# Designing a minibinder for a Nocardia DUF6968 protein

The target is a DUF6968 domain-containing protein from Nocardia.

Target sequence: MTEPLIDFKRDVGPFGDPVATRELTSEVHGGPVIVAVGKPRPHPSLERTWFCPWRIEGIEDQPISGSPGVGIDGWQALDAAMEIAGAALQGSGHPVNFHGGPPGIRGMSSD

Starting binder: SDEDEALIEAFIDQFEIIEKAIKKRKKKGKKGDLPETKDAFVSGYDNFKEILKDEEAKEKLKEIFDDIMEEDFN

Here is the predicted structure of the unmutated complex.
Amino acid sequence: MTEPLIDFKRDVGPFGDPVATRELTSEVHGGPVIVAVGKPRPHPSLERTWFCPWRIEGIEDQPISGSPGVGIDGWQALDAAMEIAGAALQGSGHPVNFHGGPPGIRGMSSD
Amino acid sequence: SDEDEALIEAFIDQFEIIEKAIKKRKKKGKKGDLPETKDAFVSGYDNFKEILKDEEAKEKLKEIFDDIMEEDFN
Repeated sequence: MTEPLIDFKRDVGPFGDPVATRELTSEVHGGPVIVAVGKPRPHPSLERTWFCPWRIEGIEDQPISGSPGVGIDGWQALDAAMEIAGAALQGSGHPVNFHGGPPGIRGMSSD
Repeated sequence: SDEDEALIEAFIDQFEIIEKAIKKRKKKGKKGDLPETKDAFVSGYDNFKEILKDEEAKEKLKEIFDDIMEEDFN
């Protein structure tokens, strides 16, 4: 088993402090579901690469997280993180609302 | 390069998140178009393509992108 020289996820570190959050209401348990994005930062070992972490709390016992948003700068990475977080929320299958209406999260398709 | 390979792996990891969303919507019947989810995937591809350095890596990324677009969004 050969460990890769560069492991994108290993090198980005923890989420840190959120830059922005959106609090949604779970239609399953009635409590909060919090979608957050962290600070976009340059990747420590990749040139021309920025990342922006995301997470979703309130669906599982542990926060849902995964591959961060990626871009050539912080703007693109942040934009990507919001879209990926939306896809992850949609993929969870957990119904949510924002003040009784649509969640308003990028990357989520509505029916 | 090792950098470009790591980026391609990150793109694949990103798609796995999107794939879960696609599968959930397919279970509901009326699938075929996931406009915001598709836009997220296309935007991700464009971002990674802009970052990659090697022409071989760009070609590999395009092959992966094209296969997914045909398989999951067509």

All structures and outcomes here come from computed predictions, not from measurements.

## The binder's two contact helices

The first design combined A10Y and K20P in helix 1 with E36A in helix 2. The old residues touched target F8, G91 and G107–S109, respectively. For binding, these mutations presumably made the binder inferior to the starting design. The replacements kept those neighbors, but A36 lacked a backbone hydrogen bond to target S109. Proline may also have strained helix 1.

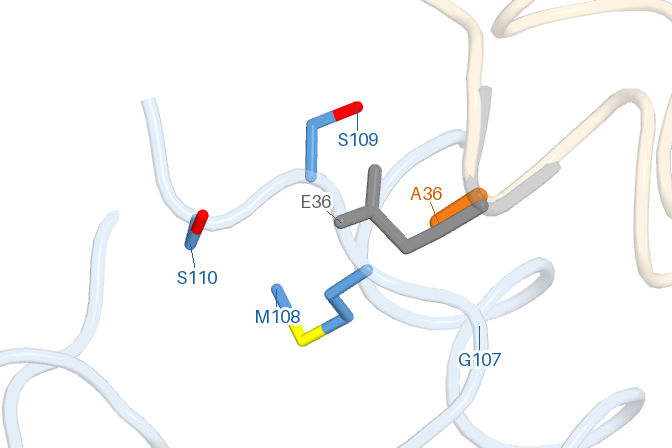
E36A beside target G107–S110, with the old side chain gray, the new one orange and target residues blue. Throughout, dashed lines are the polar contacts of just the one model drawn; the description keeps to bonds found in a majority of the models.

Next came G44Q and I51L in helix 2. G44 had no steady contact, while I51 lay against target T49, G71 and I72 and made a backbone hydrogen bond to target R48. The predicted complex seemed just as tightly bound as the starting one. Q44 reached target A80 and I84, but L51 lost the hydrogen bond, perhaps offsetting that gain. Neither was kept.

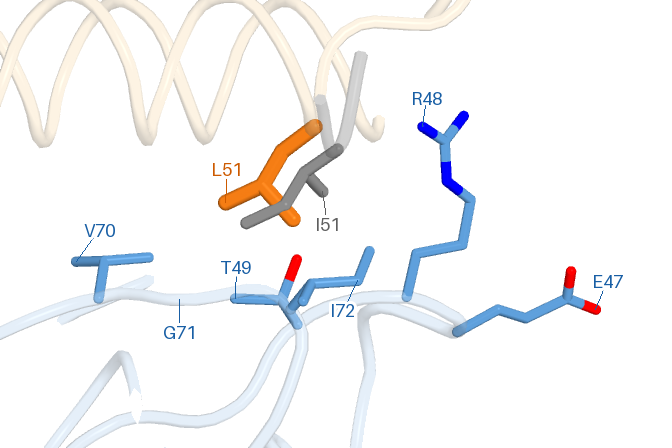
I51L among target E47–T49 and V70–I72.

D2V, Q14M and K20Q altered helix 1, where the old residues grazed target L5 and I6, touched I84 and touched G91, respectively. Against the starting design, this variant lost on predicted affinity. It could not be placed reliably on the target, so contacts offered no explanation.

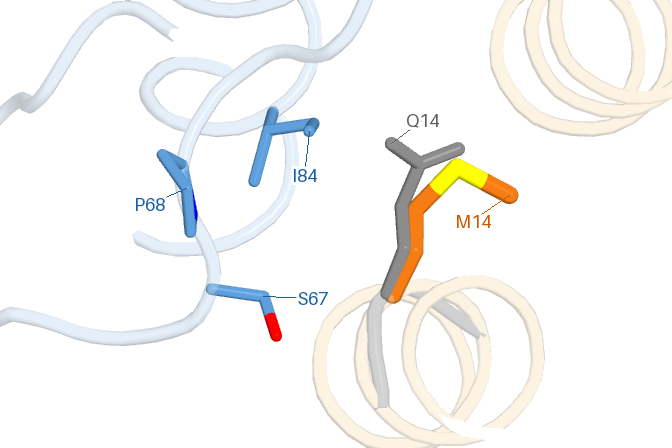
Q14M near target S67, P68 and I84.

## Around target E83

A40V and E50Q changed helix 2. A40 rested against target E83, while E50 touched target I72 and hydrogen-bonded to R48 and Q76. The resulting complex was likely tighter than the starting one. Q50 preserved its contacts, and V40 additionally reached target I84 and G107. Valine may have filled space left by alanine, though neither mutation was tested alone. This became the best design so far.

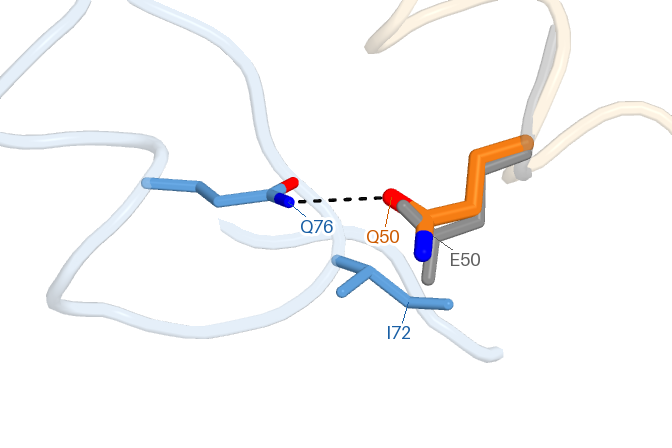
E50Q beside target I72 and Q76.

E9Q replaced a helix 1 residue without steady contacts, and S43K a helix 2 serine that brushed target E83. The model suggested that the pair left affinity where it was. Q9 stayed unengaged. K43 formed salt bridges with target D79 and E83 but approached the positively charged target R106, which may have canceled the benefit. Neither was kept.

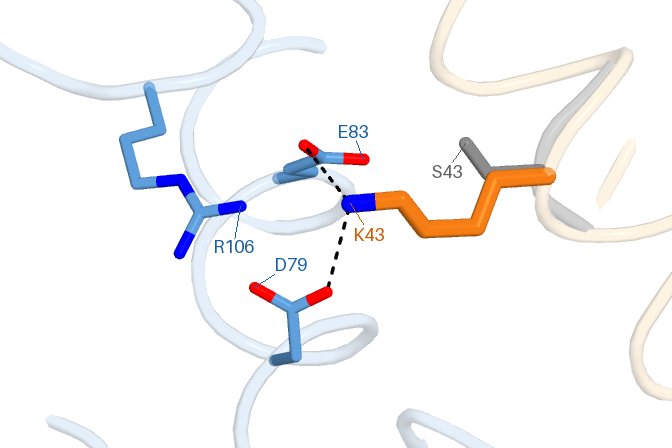
S43K near target D79, E83 and R106.

## Beside target F8

E9Q was then paired with A10Y, replacing the alanine against target F8. Introduced into the best design so far, they compromised predicted affinity. Y10 still touched F8 and added a hydrogen bond to target D11. Since E9Q had just appeared in a neutral design, the bulky tyrosine was the likelier cause.

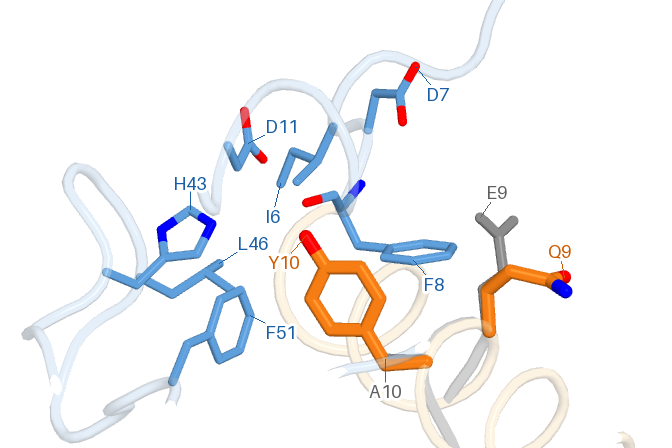
A10Y and E9Q near target I6, F8, D11 and H43.

Another design carried A10L, F48M and L52A. A10 touched target F8, F48 in helix 2 touched target V70, and L52 in the following loop made a backbone hydrogen bond to target R48. These mutations presumably made the binder inferior to the best design so far. L10 reached target S67 and V70, and M48 retained V70, but A52 lost its hydrogen bond. Binder L7 also left target L46, so added contacts may have cost existing ones.

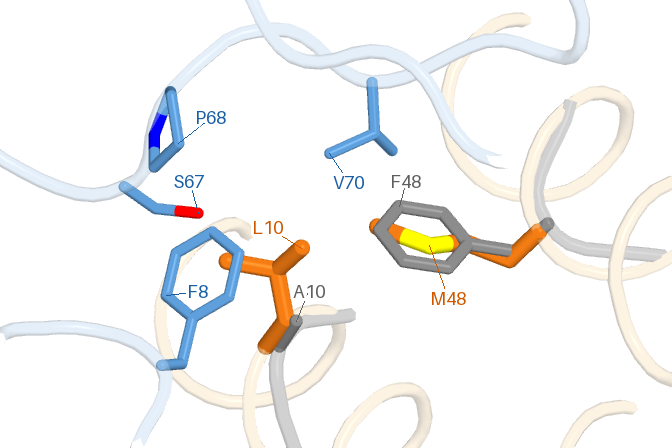
A10L and F48M near target F8, S67, P68 and V70.

## Around the target's V70 strand

V40F, N47D and K53E followed. V40 met target E83, I84 and G107, N47 in helix 2 hydrogen-bonded to the target V70 backbone, and loop residue K53 skimmed target E47 and R48. The predicted complex seemed far more loosely bound, and no reliable pose emerged. Phenylalanine may have been too large, aspartate lacks asparagine's side-chain hydrogen-bond donor, and E53 could have repelled target E47. These possibilities could not be separated.

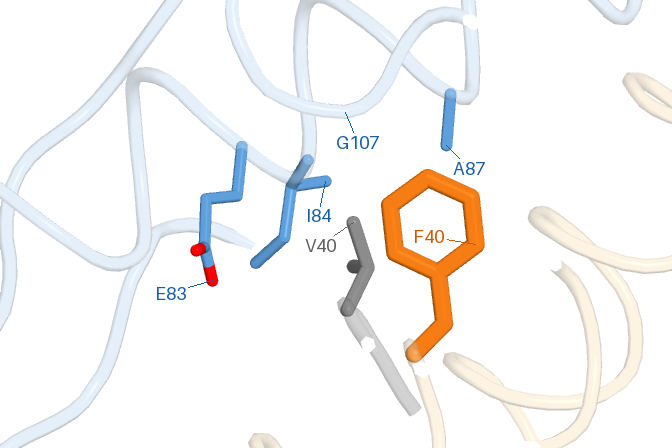
V40F laid onto the earlier design's pose, near target E83, I84, A87 and G107.

A10V and K20E changed the helix 1 residues facing target F8 and G91. Against the best design so far, the variant lost on predicted affinity. Both contacts survived, but binder Q50 and I51 lost touch with target I72. Valine's weaker preference for helices may have contributed, as may the charge reversal.

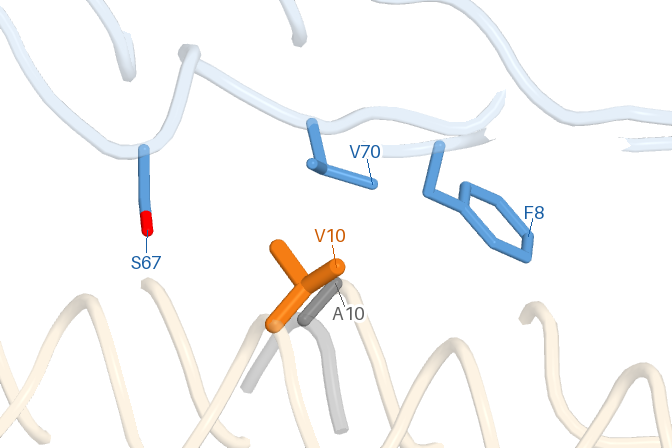
A10V beside target F8, S67 and V70.

K30D and N47H replaced a loop lysine salt-bridged to target D111 and the asparagine bonded to the target V70 backbone. This complex was likely far looser than that of the best design so far, and its arrangement was uncertain. D30 could have repelled target D111, and histidine may not have reproduced asparagine's hydrogen-bond geometry. Both replacements of N47 had now accompanied large predicted losses, though never alone.

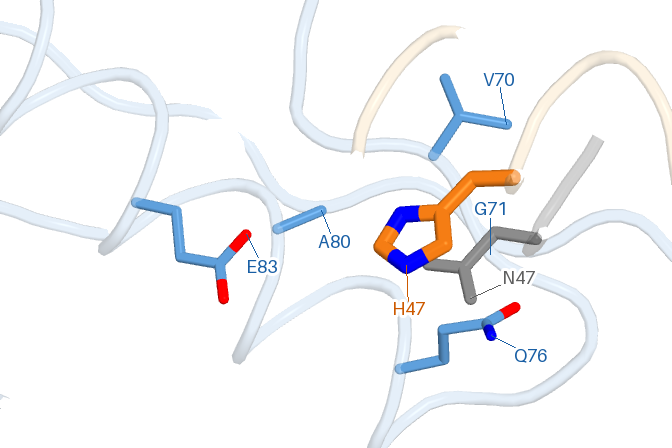
N47H near target V70, G71, Q76, A80 and E83.

F48H and K53A changed the ring against target V70 and the lysine skimming target E47 and R48. The model suggested that affinity stayed where it was. H48 still met V70, and A53 only grazed target R48, implying that neither original side chain was essential. The mutations were not kept.

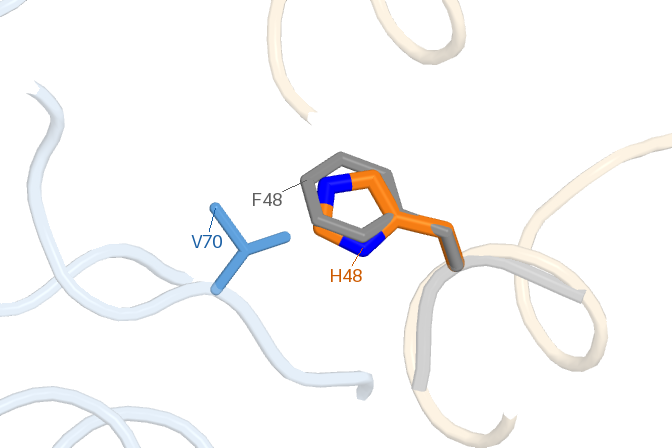
F48H beside target V70.

## The target's terminal loops and central helix

E9Q, E36A and G44Q were then combined. E9 and G44 lacked steady contacts, while E36 lay along target G107–S109 and hydrogen-bonded to S109. Introduced together, they improved predicted affinity. Q9 remained unengaged and A36 kept only its touch on target S109, but Q44 met target A80 and I84 and hydrogen-bonded to E83, as did binder S43. These contacts, along with replacing a flexible glycine in a helix, plausibly helped, although no mutation was isolated. All three were carried forward.

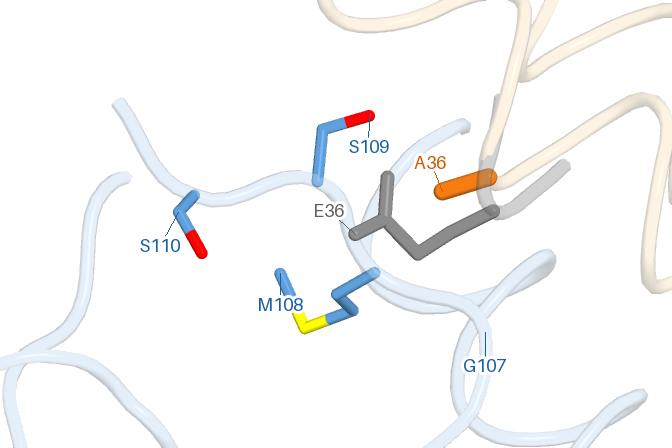
E36A beside target G107–S110.

A10Y returned with G32K. A10 touched target F8, and G32 in helix 2 grazed target S109. The pair presumably made the binder inferior to the best design so far. Neither replacement found a new partner, and binder I17 lost target I84 and A88. The tyrosine may have shifted helix 1.

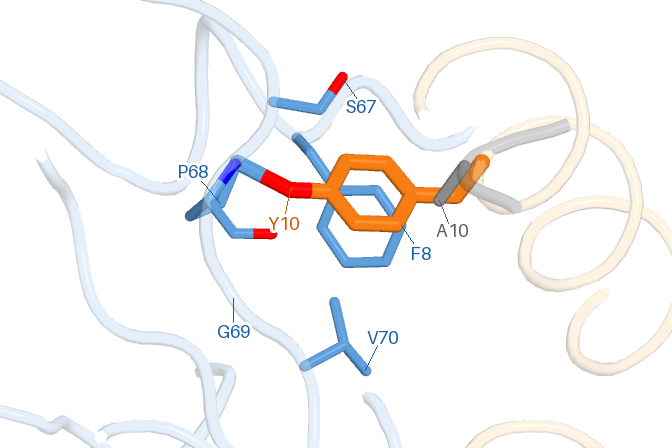
A10Y near target F8 and S67–V70.

E3A and A6M in helix 1 were joined by G32F. The old residues touched target L46, touched I6 and grazed S109, respectively. The predicted complex seemed far more loosely bound. A3 nearly lost target L46, while M6 gained it and F32 reached target Q90. Binder I17 and I18 left target I84, and binder A21 left target Q90, suggesting that peripheral bulk had displaced more central contacts.

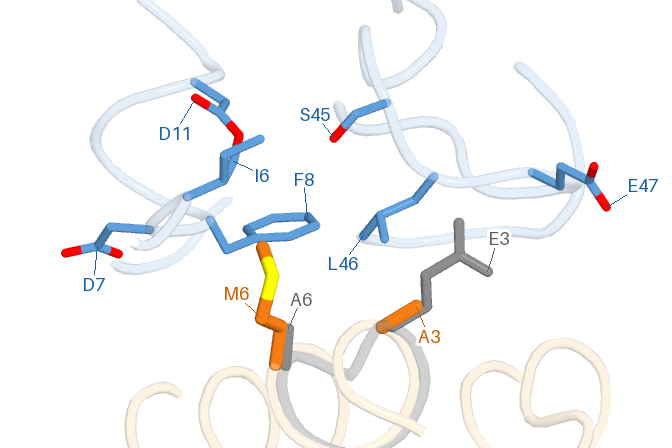
A6M and E3A near target I6, F8, L46 and E47.

A10Y was next paired with S43K. A10 touched target F8, and S43 hydrogen-bonded to target E83. Against the best design so far, the variant tied on predicted affinity. Y10 now also reached target H43, L46 and P68, with hydrogen bonds to H43, F8 and S67. K43 again bridged target D79 and E83, close to R106. Tyrosine thus appeared tolerable in some settings, but its richer contacts brought no net gain, and neither mutation was kept.

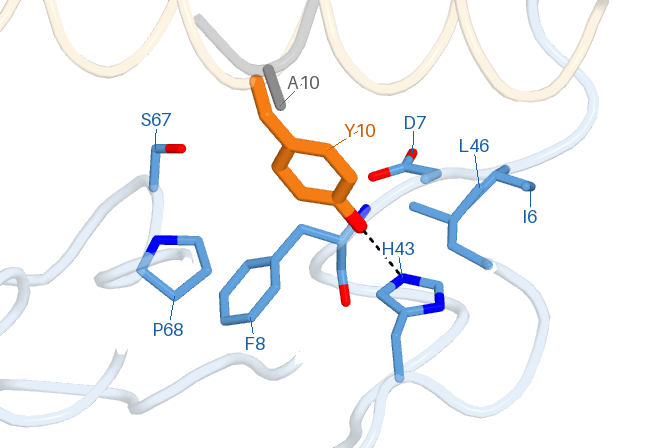
A10Y among target F8, H43, L46, S67 and P68.

## The flanks and center of the interface

R25A changed a helix 1 arginine that touched target Q90 and salt-bridged to D111. Alongside it, Q50E restored the original glutamate, replacing a glutamine that contacted target R48, I72 and Q76. This complex was likely far tighter than that of the best design so far. A25 only brushed target Q90, while E50 kept the same contacts. Binder Q14 and I17 gained target S67, and binder A36 gained target M108. Glutamate may have suited the nearby positive charge of target R48, but the contacts did not explain so large a gain. Both mutations were kept.

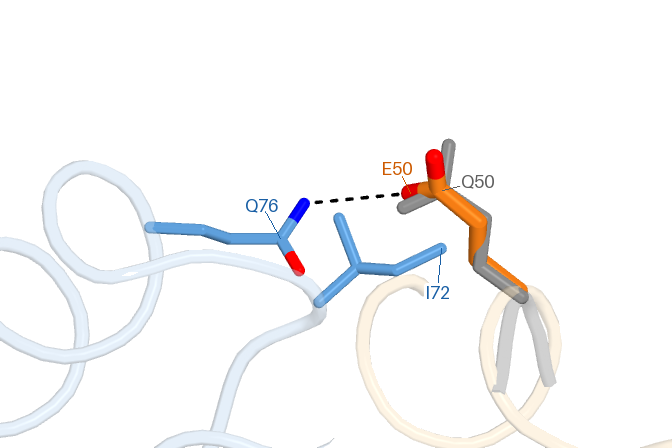
Q50E beside target I72 and Q76.

D2I, I17S and S43K were then combined. D2 grazed target I6, S43 hydrogen-bonded to target E83, and I17 in helix 1 nestled among target W54, G66, S67, I84, A87 and A88. The model suggested that affinity fell below that of the best design so far. I2 remained marginal, K43 bridged target E83 near R106, and S17 exchanged broad nonpolar contact for hydrogen bonds to target S67. Since S43K had appeared in neutral designs, emptying this hydrophobic pocket was the likeliest cause.

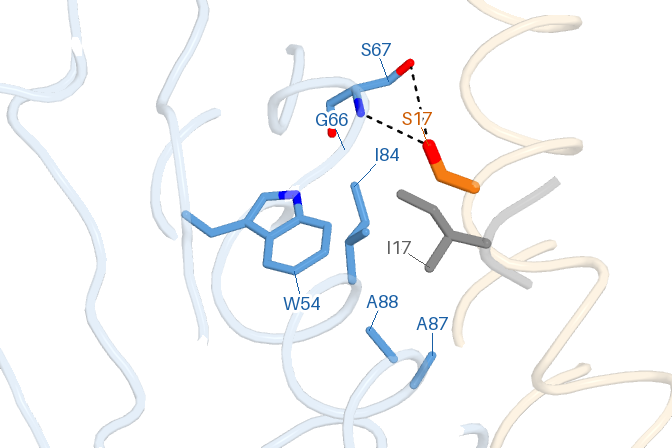
I17S among target W54, G66, S67, I84, A87 and A88.

## What the target wants from a binder

The best design overall carried E9Q, R25A, E36A, A40V and G44Q, and was confidently modeled and predicted to bind far better than the start.

Final binder: SDEDEALIQAFIDQFEIIEKAIKKAKKKGKKGDLPATKDVFVSQYDNFKEILKDEEAKEKLKEIFDDIMEEDFN

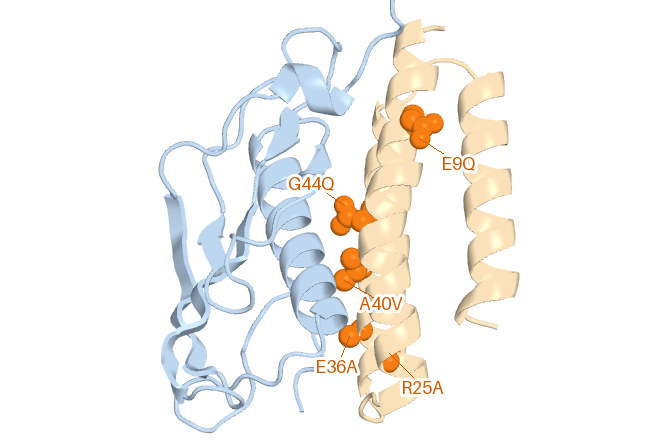
The final complex, with the target pale blue, the binder pale orange and side chains differing from the start as orange spheres.

With mutations tested only in combination, these preferences remain inferences. On binder helix 1, the predictions favor hydrophobic I17 in the pocket between target W54 and I84, supported by binder Q14, I18 and A21. Alanine suffices at binder position 10, where larger residues never accompanied a gain.

On binder helix 2, they favor compact V40 and hydrogen-bonding S43 and Q44 around target E83, the N47 amide facing the target V70 backbone, and E50 and I51 near target R48 and I72. Small residues suit binder positions 25 and 36, while position 48 tolerates another ring.

The predictions discourage replacing binder K20 or N47, making position 17 small and polar, and adding bulk at positions 6, 32 or 40 beyond the final residues. Extra salt bridges or peripheral contacts offer little predicted benefit when they bring like charges together or disturb the central packing.